# Shaping a minibinder against an actinomycete RICIN domain-containing protein

A phenylalanine projecting from a loop was the most distinctive residue of the site on the target, a RICIN domain-containing protein from Actinomycetes. A 64-residue minibinder laid a helix across it. All structures and binding outcomes described here were computed predictions, and none was measured experimentally.

Target sequence: MSLKHLLQVPARSSAAVLTAGAAALSGVALAAPAQAAPFYVEISPQSAPGKAIADSVSGSGFGNVVLRTDSTANSQRWEMKQVANLGGSKLAFNYINKEGGCLDVANKSRVSGVKLVVAQCDGSFSQQWIRDFSVNTTFLETQNRNSGLFMTADSTTSGTELKQRVAVGSFGQFWSVFGADPQ

Starting binder: MKVEETLEKIRKLPNVDSVKLVEKKGQATLEVKANGRVYIEFTDDEEIMEKIAEIMLKKVEALQ

Predicted structure:
């Protein structure tokens, strides 16, 4: 069942939208007017909530993905685009950098410890990241759909390269999504 | 409505400025402003949004 019937107030009104019941919109959700500005998020590990993941190369270049101190820089702005519903309360997303490119694993590797990169968006499973909402944790792991491994920050310092790793329960494997720009 | 009940619990927390359930880029988006930050989650699935709202409530309570 789609949630579009719960979105009765247009997005441009900026009021909280709470709808009663499952009122159908005649099989057609009344589309809110298109968002006037792009929405972007910052993505921060539980271990370092004042840091955000960023493309290490600014502009149109693609680099390694690193932690940076939270700022307004475009390289730490991401669009999370849902690309699949996997069942079992799991959703897959592309993480698209504002400066271009998709979050990926170097060489589309399935090996634990391999760095994350920004790469040309290509629709591959290595660019799809799973969030599992069936868990009872307050922060969510982010699992690569190709490798089954988890987005990981091994330390909290600026410049820390992100990697995929087996789950070890560290706070560097649990992530929050924050609004970053005018919504 | 279970989603709405959970969102009302979030709204009543002392550190919460607003709770919005809006559409962005064709997806239902839950935005919770608390402690000067906007926490965001997305889905087009009502059962998942119930889970998201419960996770968000626990998250914001832990940040008190």
């Amino acid at each position: 069942m789609s949630l579009k019937h719960l979105l009765q107030v247009p997005a441009r009104s900026s009021a909280a939208v709470l709808t009663a019941g499952a009122a159908a919109l005649s099989g057609v959700a009344l589309a809110a007017p298109a968002q006037a500005a792009p929405f972007y998020v910052e993505i921060s590990p539980q271990s370092a909530p004042g840091k955000a993941i960023a493309d290490s190369v600014s502009g149109s270049g693609f680099g390694n993905v690193v932690l940076r101190t939270d700022s307004t820089a475009n390289s730490q702005r991401w669009e999370m685009k849902q690309v699949a519903n996997l069942g079992g309360s799991k959703l897959a997303f592309n993480y698209i950098n504002k400066e271009g490119g998709c979050l990926d694993v170097a060489n589309k590797s399935r090996v634990s410890g391999v760095k994350l990169v920004v790469a040309q968006c290509d629709g591959s499973f290595s660019q799809q990241w799973i969030r599992d909402f069936s868990v009872n944790t307050t922060f969510l792991e982010t699992q690569n759909r190709n490798s089954g491994l988890f987005m990981t920050a091994d330390s909290t310092t600026s410049g820390t390269e992100l990697k995929q790793r087996v789950a070890v329960g560290s706070f560097g494997q649990f992530w929050s999504v924050f609004g970053a720009d005018p919504q | 409505m279970k989603v709405e009940e959970t969102l009302e619990k979030i709204r009543k927390l002392p550190n919460v400025d607003s709770v919005k359930l809006v559409e962005k880029k064709g997806q239902a988006t839950l935005e919770v402003k608390a402690n000067g930050r906007v926490y965001i989650e997305f889905t087009d699935d009502e059962e998942i949004m119930e889970k998201i709202a419960e996770i968000m409530l626990k998250k914001v309570e832990a940040l008190q």

That phenylalanine, Phe133, met Ile48, Lys51, Ile52 and Ile55 of the binder's second helix. Nearby, the binder's third strand paired with the target's backbone at Val177 and Gly179, and the following loop reached target Gln82 and Asn85. Each mutant was made from, and compared with, the best design so far, termed the parent.

## 1. R11K and F42K

Binder Arg11, in the first helix, had no stable target contact, whereas Phe42, in the third strand, rested against target Met80 and Phe93. Replacing both with lysine was predicted to impair binding severely, and no reliable pose emerged. A charge in a hydrophobic patch was the likeliest cause, although neither replacement was tested alone.

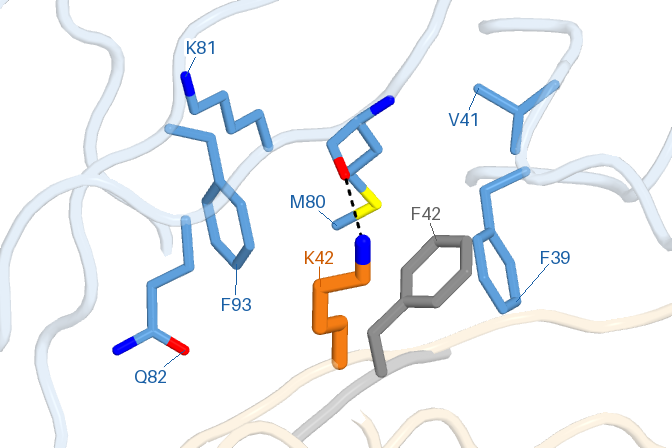
F42K near target Phe39, Met80 and Phe93, with the old side chain gray, the new one orange and target residues blue. The close-ups each come from a single predicted structure, whose polar contacts are dashed; the text follows the consensus of the predictions, so the two can differ.

## 2. E4H and E46F

In the binder, Glu4 of the first helix lacked a steady partner, and Glu46 of the second lay against target Met1, Leu3 and Leu6. Predicted affinity was lower for this mutant. Phe46 kept those neighbours, but the binder shifted and its Ile40 lost the backbone hydrogen bond to target Val177. Poorer strand pairing may have outweighed new contacts elsewhere.

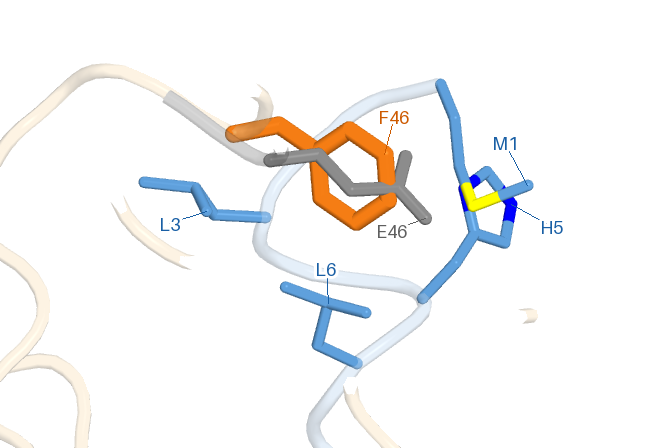
E46F beside target Met1, Leu3, His5 and Leu6.

## 3. E4F and I40F

Phenylalanine replaced both the binder's unengaged Glu4 and its Ile40, whose backbone bonded to target Val177. The pair was computed to be highly unfavorable, leaving the binder without a credible placement. An aromatic ring may have been too bulky beside the paired strands, though an effect of E4F could not be excluded.

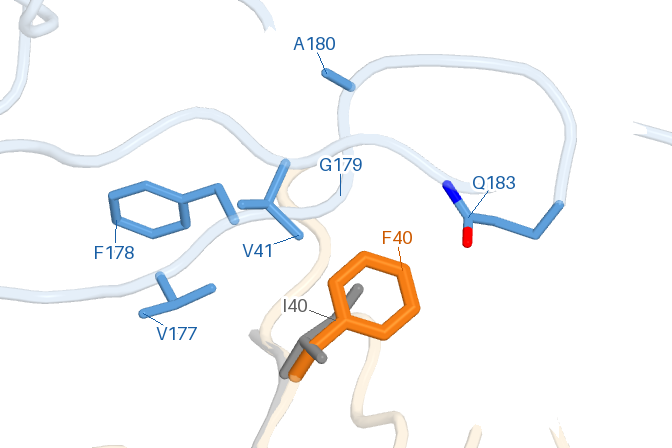
I40F, laid onto the parent's pose, near target Val41, Val177, Phe178 and Gly179.

## 4. E4D and E46R

This mutant shortened binder Glu4 and reversed the charge of Glu46, which touched the target's N-terminal Met1, Leu3 and Leu6. It was predicted to weaken binding. Arg46 found no lasting partner, and in the shifted pose binder Met49 left target Leu3 while binder Phe42 left target Phe93. The lost hydrophobic packing plausibly explained the decline.

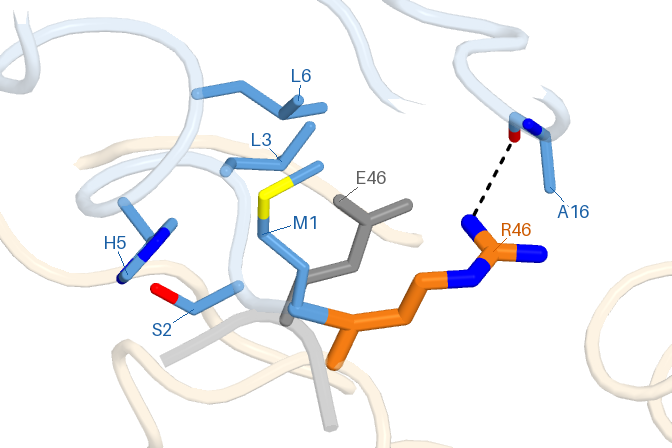
E46R with target Met1, Ser2, Leu3 and Leu6.

## 5. E41M

Glu41, in the binder's third strand, formed a salt bridge with target Arg131. Its replacement alone was predicted to be strongly deleterious, and the complex could no longer be modelled with confidence. Methionine offers similar reach without the charge, which suggested that the ion pair helped to hold the strand in place.

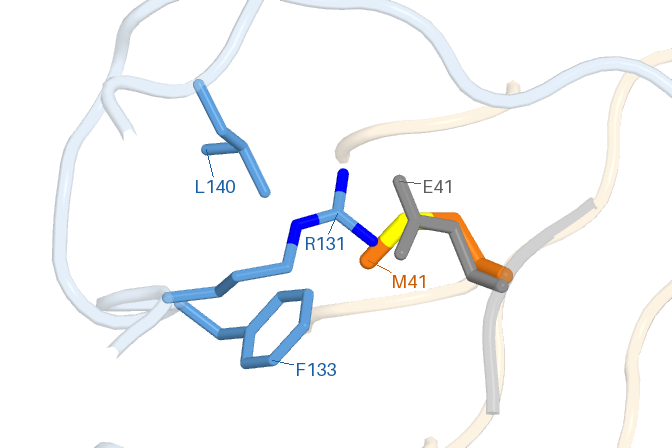
E41M, superimposed on the parent's pose, near target Arg131, Phe133 and Leu140.

## 6. D44N

Binder Asp44, in the loop after the third strand, hydrogen-bonded to target Gln82. Conversion to the amide was predicted to be neutral, so the starting design remained the parent. Asn44 kept the bond and also engaged Gln82 through its own backbone, while binder Thr29 met target Phe39. The negative charge therefore seemed dispensable.

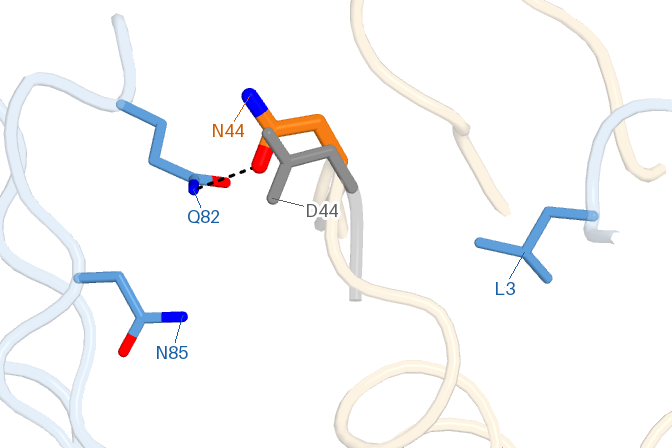
D44N beside target Leu3, Gln82 and Asn85.

## 7. D44K

The same Asp44, partner of target Gln82, was next changed to lysine. This replacement was predicted to improve binding, and the mutant became the parent. Lys44 lay along Gln82, bonded to that residue's backbone and engaged it through its own backbone too. As the pose shifted, binder Gln27 gained hydrogen bonds to the backbone of target Met80 and Gln82, and binder Thr43 bonded to Gln82. Since removing the negative charge had changed little, lysine's length or positive charge probably made the difference.

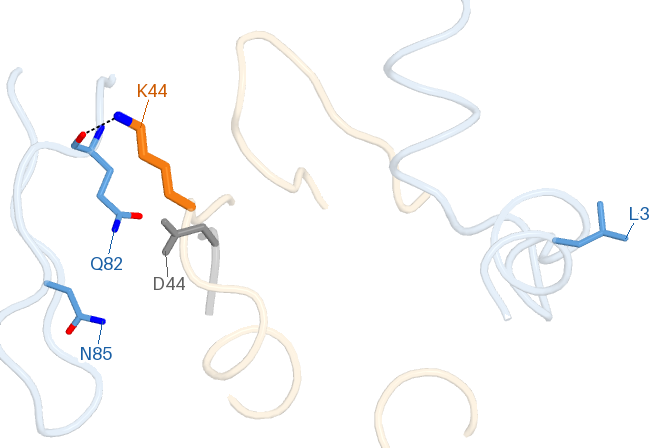
D44K beside target Leu3, Gln82 and Asn85.

## 8. T43Y and D45H

In the new parent, Thr43 at the end of the third strand bonded to target Gln82, and the adjoining Asp45 bonded to target Gln82 and Asn85. With both replaced, predicted affinity was far lower and no dependable pose was found. Larger rings may have disrupted this compact polar network, but their separate effects were unresolved.

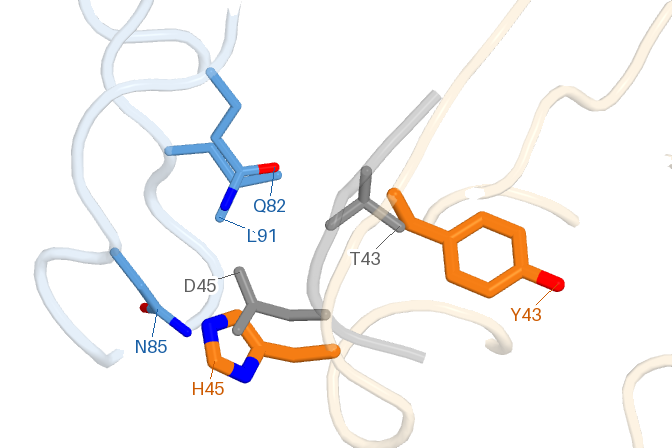
T43Y and D45H, laid onto the parent's pose, near target Gln82, Asn85 and Leu91.

## 9. K25R and R37E

Binder Lys25, in a loop, formed a salt bridge with target Glu79, while Arg37 of the third strand leaned on target Phe178. The mutant was predicted to weaken binding greatly, and its position was uncertain. K25R conserved charge, making R37E the more suspect replacement: it put an acid near target Glu42, with which Arg37 had paired in the starting design.

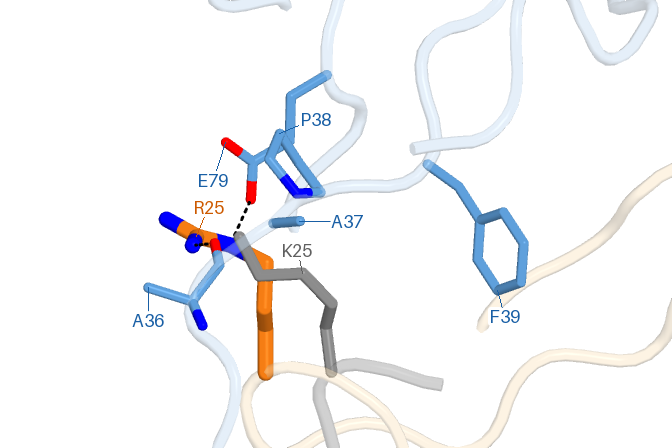
K25R near target Pro38, Phe39 and Glu79.

## 10. E31Y and K51T

Glu31, in the binder's second strand, only grazed target Phe39, and Lys51, in its second helix, brushed target Ser89 and Phe133. Together the replacements were computed to be very unfavorable. Tyr31 stayed marginal and Thr51 settled against Phe133, but binder Lys25 lost its salt bridge and Gln27 its bonds to the target backbone. Those indirect losses may have mattered, as the local contacts did not explain the result.

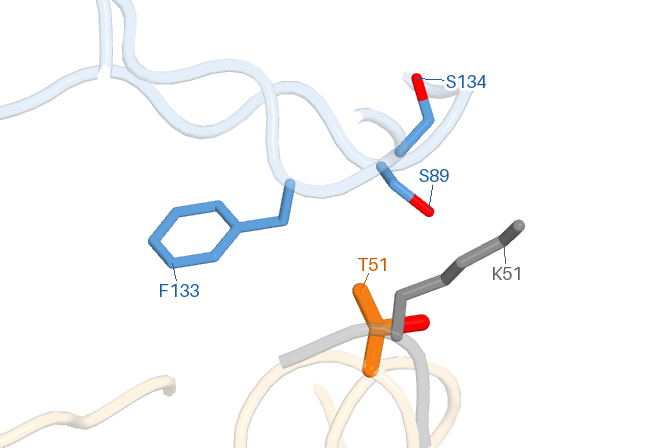
K51T beside target Ser89, Phe133 and Ser134.

## 11. E23H and D45H

Histidine replaced binder Glu23, a first-strand residue now without steady contact, and Asp45, which engaged target Gln82 and Asn85. The combination was predicted to impair binding sharply and gave no trustworthy pose. Both mutants carrying D45H had thus fared badly, implicating the loss of aspartate without isolating it.

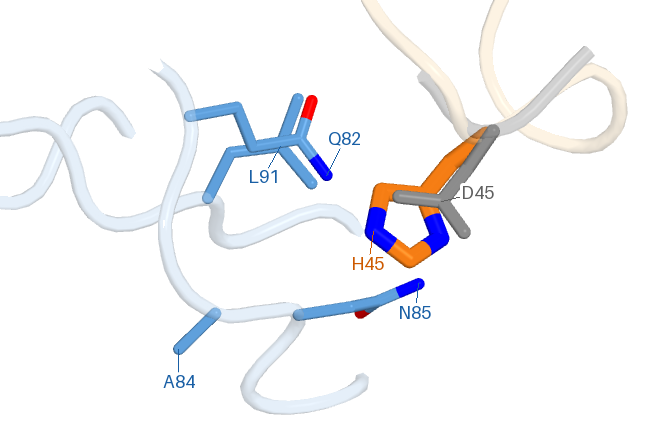
D45H, overlaid on the parent's pose, near target Gln82, Ala84, Asn85 and Leu91.

## 12. I40V and E46P

Binder Ile40 touched target Phe39, Phe178 and Gly179 while pairing with Val177, whereas Glu46 no longer had a stable partner. This mutant was predicted to strengthen binding, and both replacements were carried forward. Val40 kept those contacts and added packing against Val177, while Pro46 met target Ser2 and Leu3 in a shifted pose. Valine suits strands and may have fitted more snugly, and proline may have steadied the start of the helix, but neither could be credited alone.

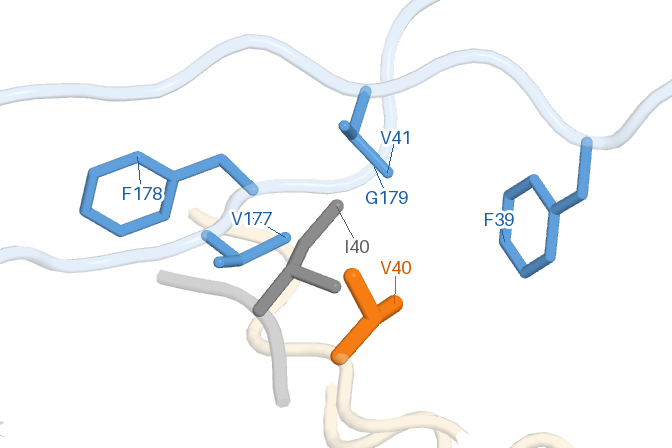
I40V among target Phe39, Val41, Val177, Phe178 and Gly179.

## 13. I55F

Ile55, in the binder's second helix, sat against target Phe133. Phenylalanine here was predicted to be highly deleterious. The binder adopted a different pose, with Phe55 against a patch including target Pro49, Phe139 and Phe178. The ring probably could not be accommodated beside Phe133, so its new contacts reflected displacement rather than a better fit.

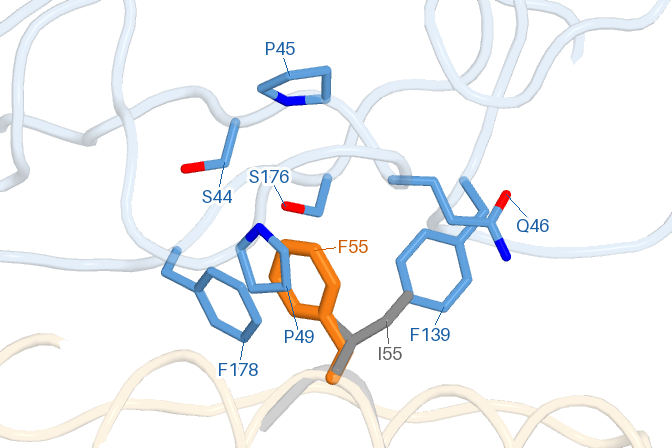
I55F, with the old binder laid onto the new pose, near target Pro49, Phe139 and Phe178.

## 14. K25S and F42M

Binder Lys25 touched target Pro38 and paired with Glu79, while Phe42 contacted target Phe39, Val41 and Met80. Predicted affinity was higher, and this mutant became the parent. Ser25 gave up the salt bridge and only skimmed the surface, whereas Met42 lodged among target Phe39, Met80 and Phe93. A flexible, uncharged side chain may have suited this patch better than a rigid ring or the earlier lysine, although K25S may also have contributed.

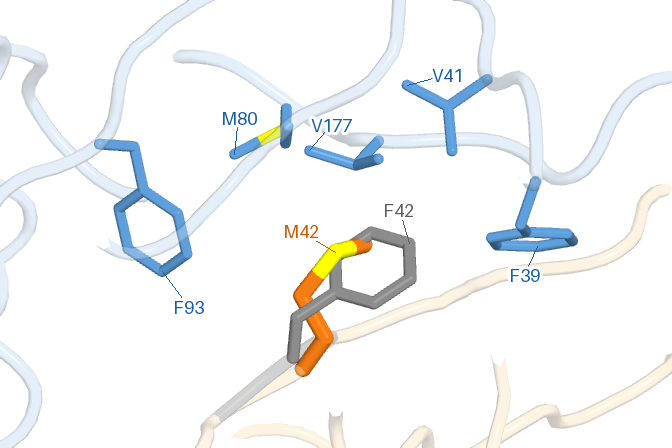
F42M among target Phe39, Val41, Met80 and Phe93.

## 15. V38T

Val38, in the binder's third strand, lay against target Gly179 and shared a backbone hydrogen bond with it. Threonine was predicted to be neutral and was not retained. The packing disappeared but the bond persisted, suggesting that the backbone mattered more here than the choice between similarly shaped side chains.

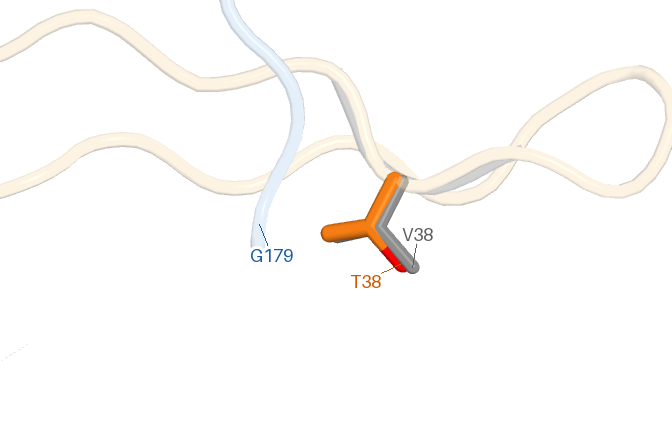
V38T beside target Gly179.

## The final design and the target's preferences

The best design was mutant 14, which carried K25S, I40V, F42M, D44K and E46P. Its interface was modelled with confidence, and its predicted binding was far better than that of the starting design.

Final binder: MKVEETLEKIRKLPNVDSVKLVEKSGQATLEVKANGRVYVEMTKDPEIMEKIAEIMLKKVEALQ

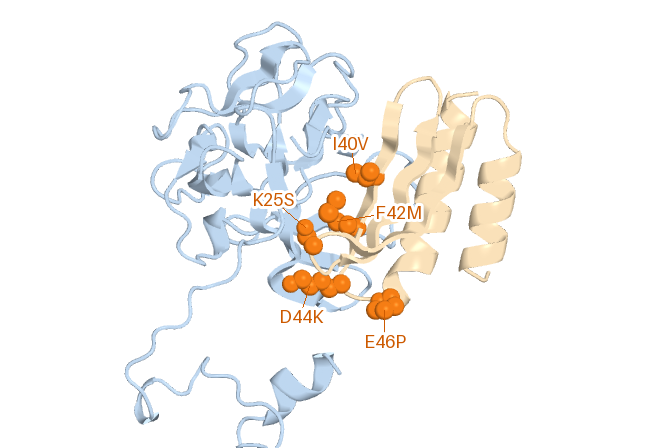
The final complex, with the target pale blue, the binder pale orange and side chains differing from the start as orange spheres.

The predictions favored a binder strand paired through positions 38 and 40 with target Gly179 and Val177. Along it, they favored a compact hydrophobic residue at 40, glutamate at 41 for target Arg131 and a nonpolar side chain such as methionine at 42. Arginine at 37 lay on target Phe178 and ultimately paired with Asp70. Target Gln82 and Asn85 were best served by a polar network of binder Gln27, Thr43, Lys44 and Asp45, and target Phe133 by isoleucines at 48, 52 and 55.

The predictions argued most directly against losing the acid at binder position 41 or placing an aromatic ring at 55. Less certainly, because the replacements came in pairs, they disfavored an acid at 37, lysine at 42, rings at 40, 43 or 45, phenylalanine or arginine at 46, and E31Y combined with K51T.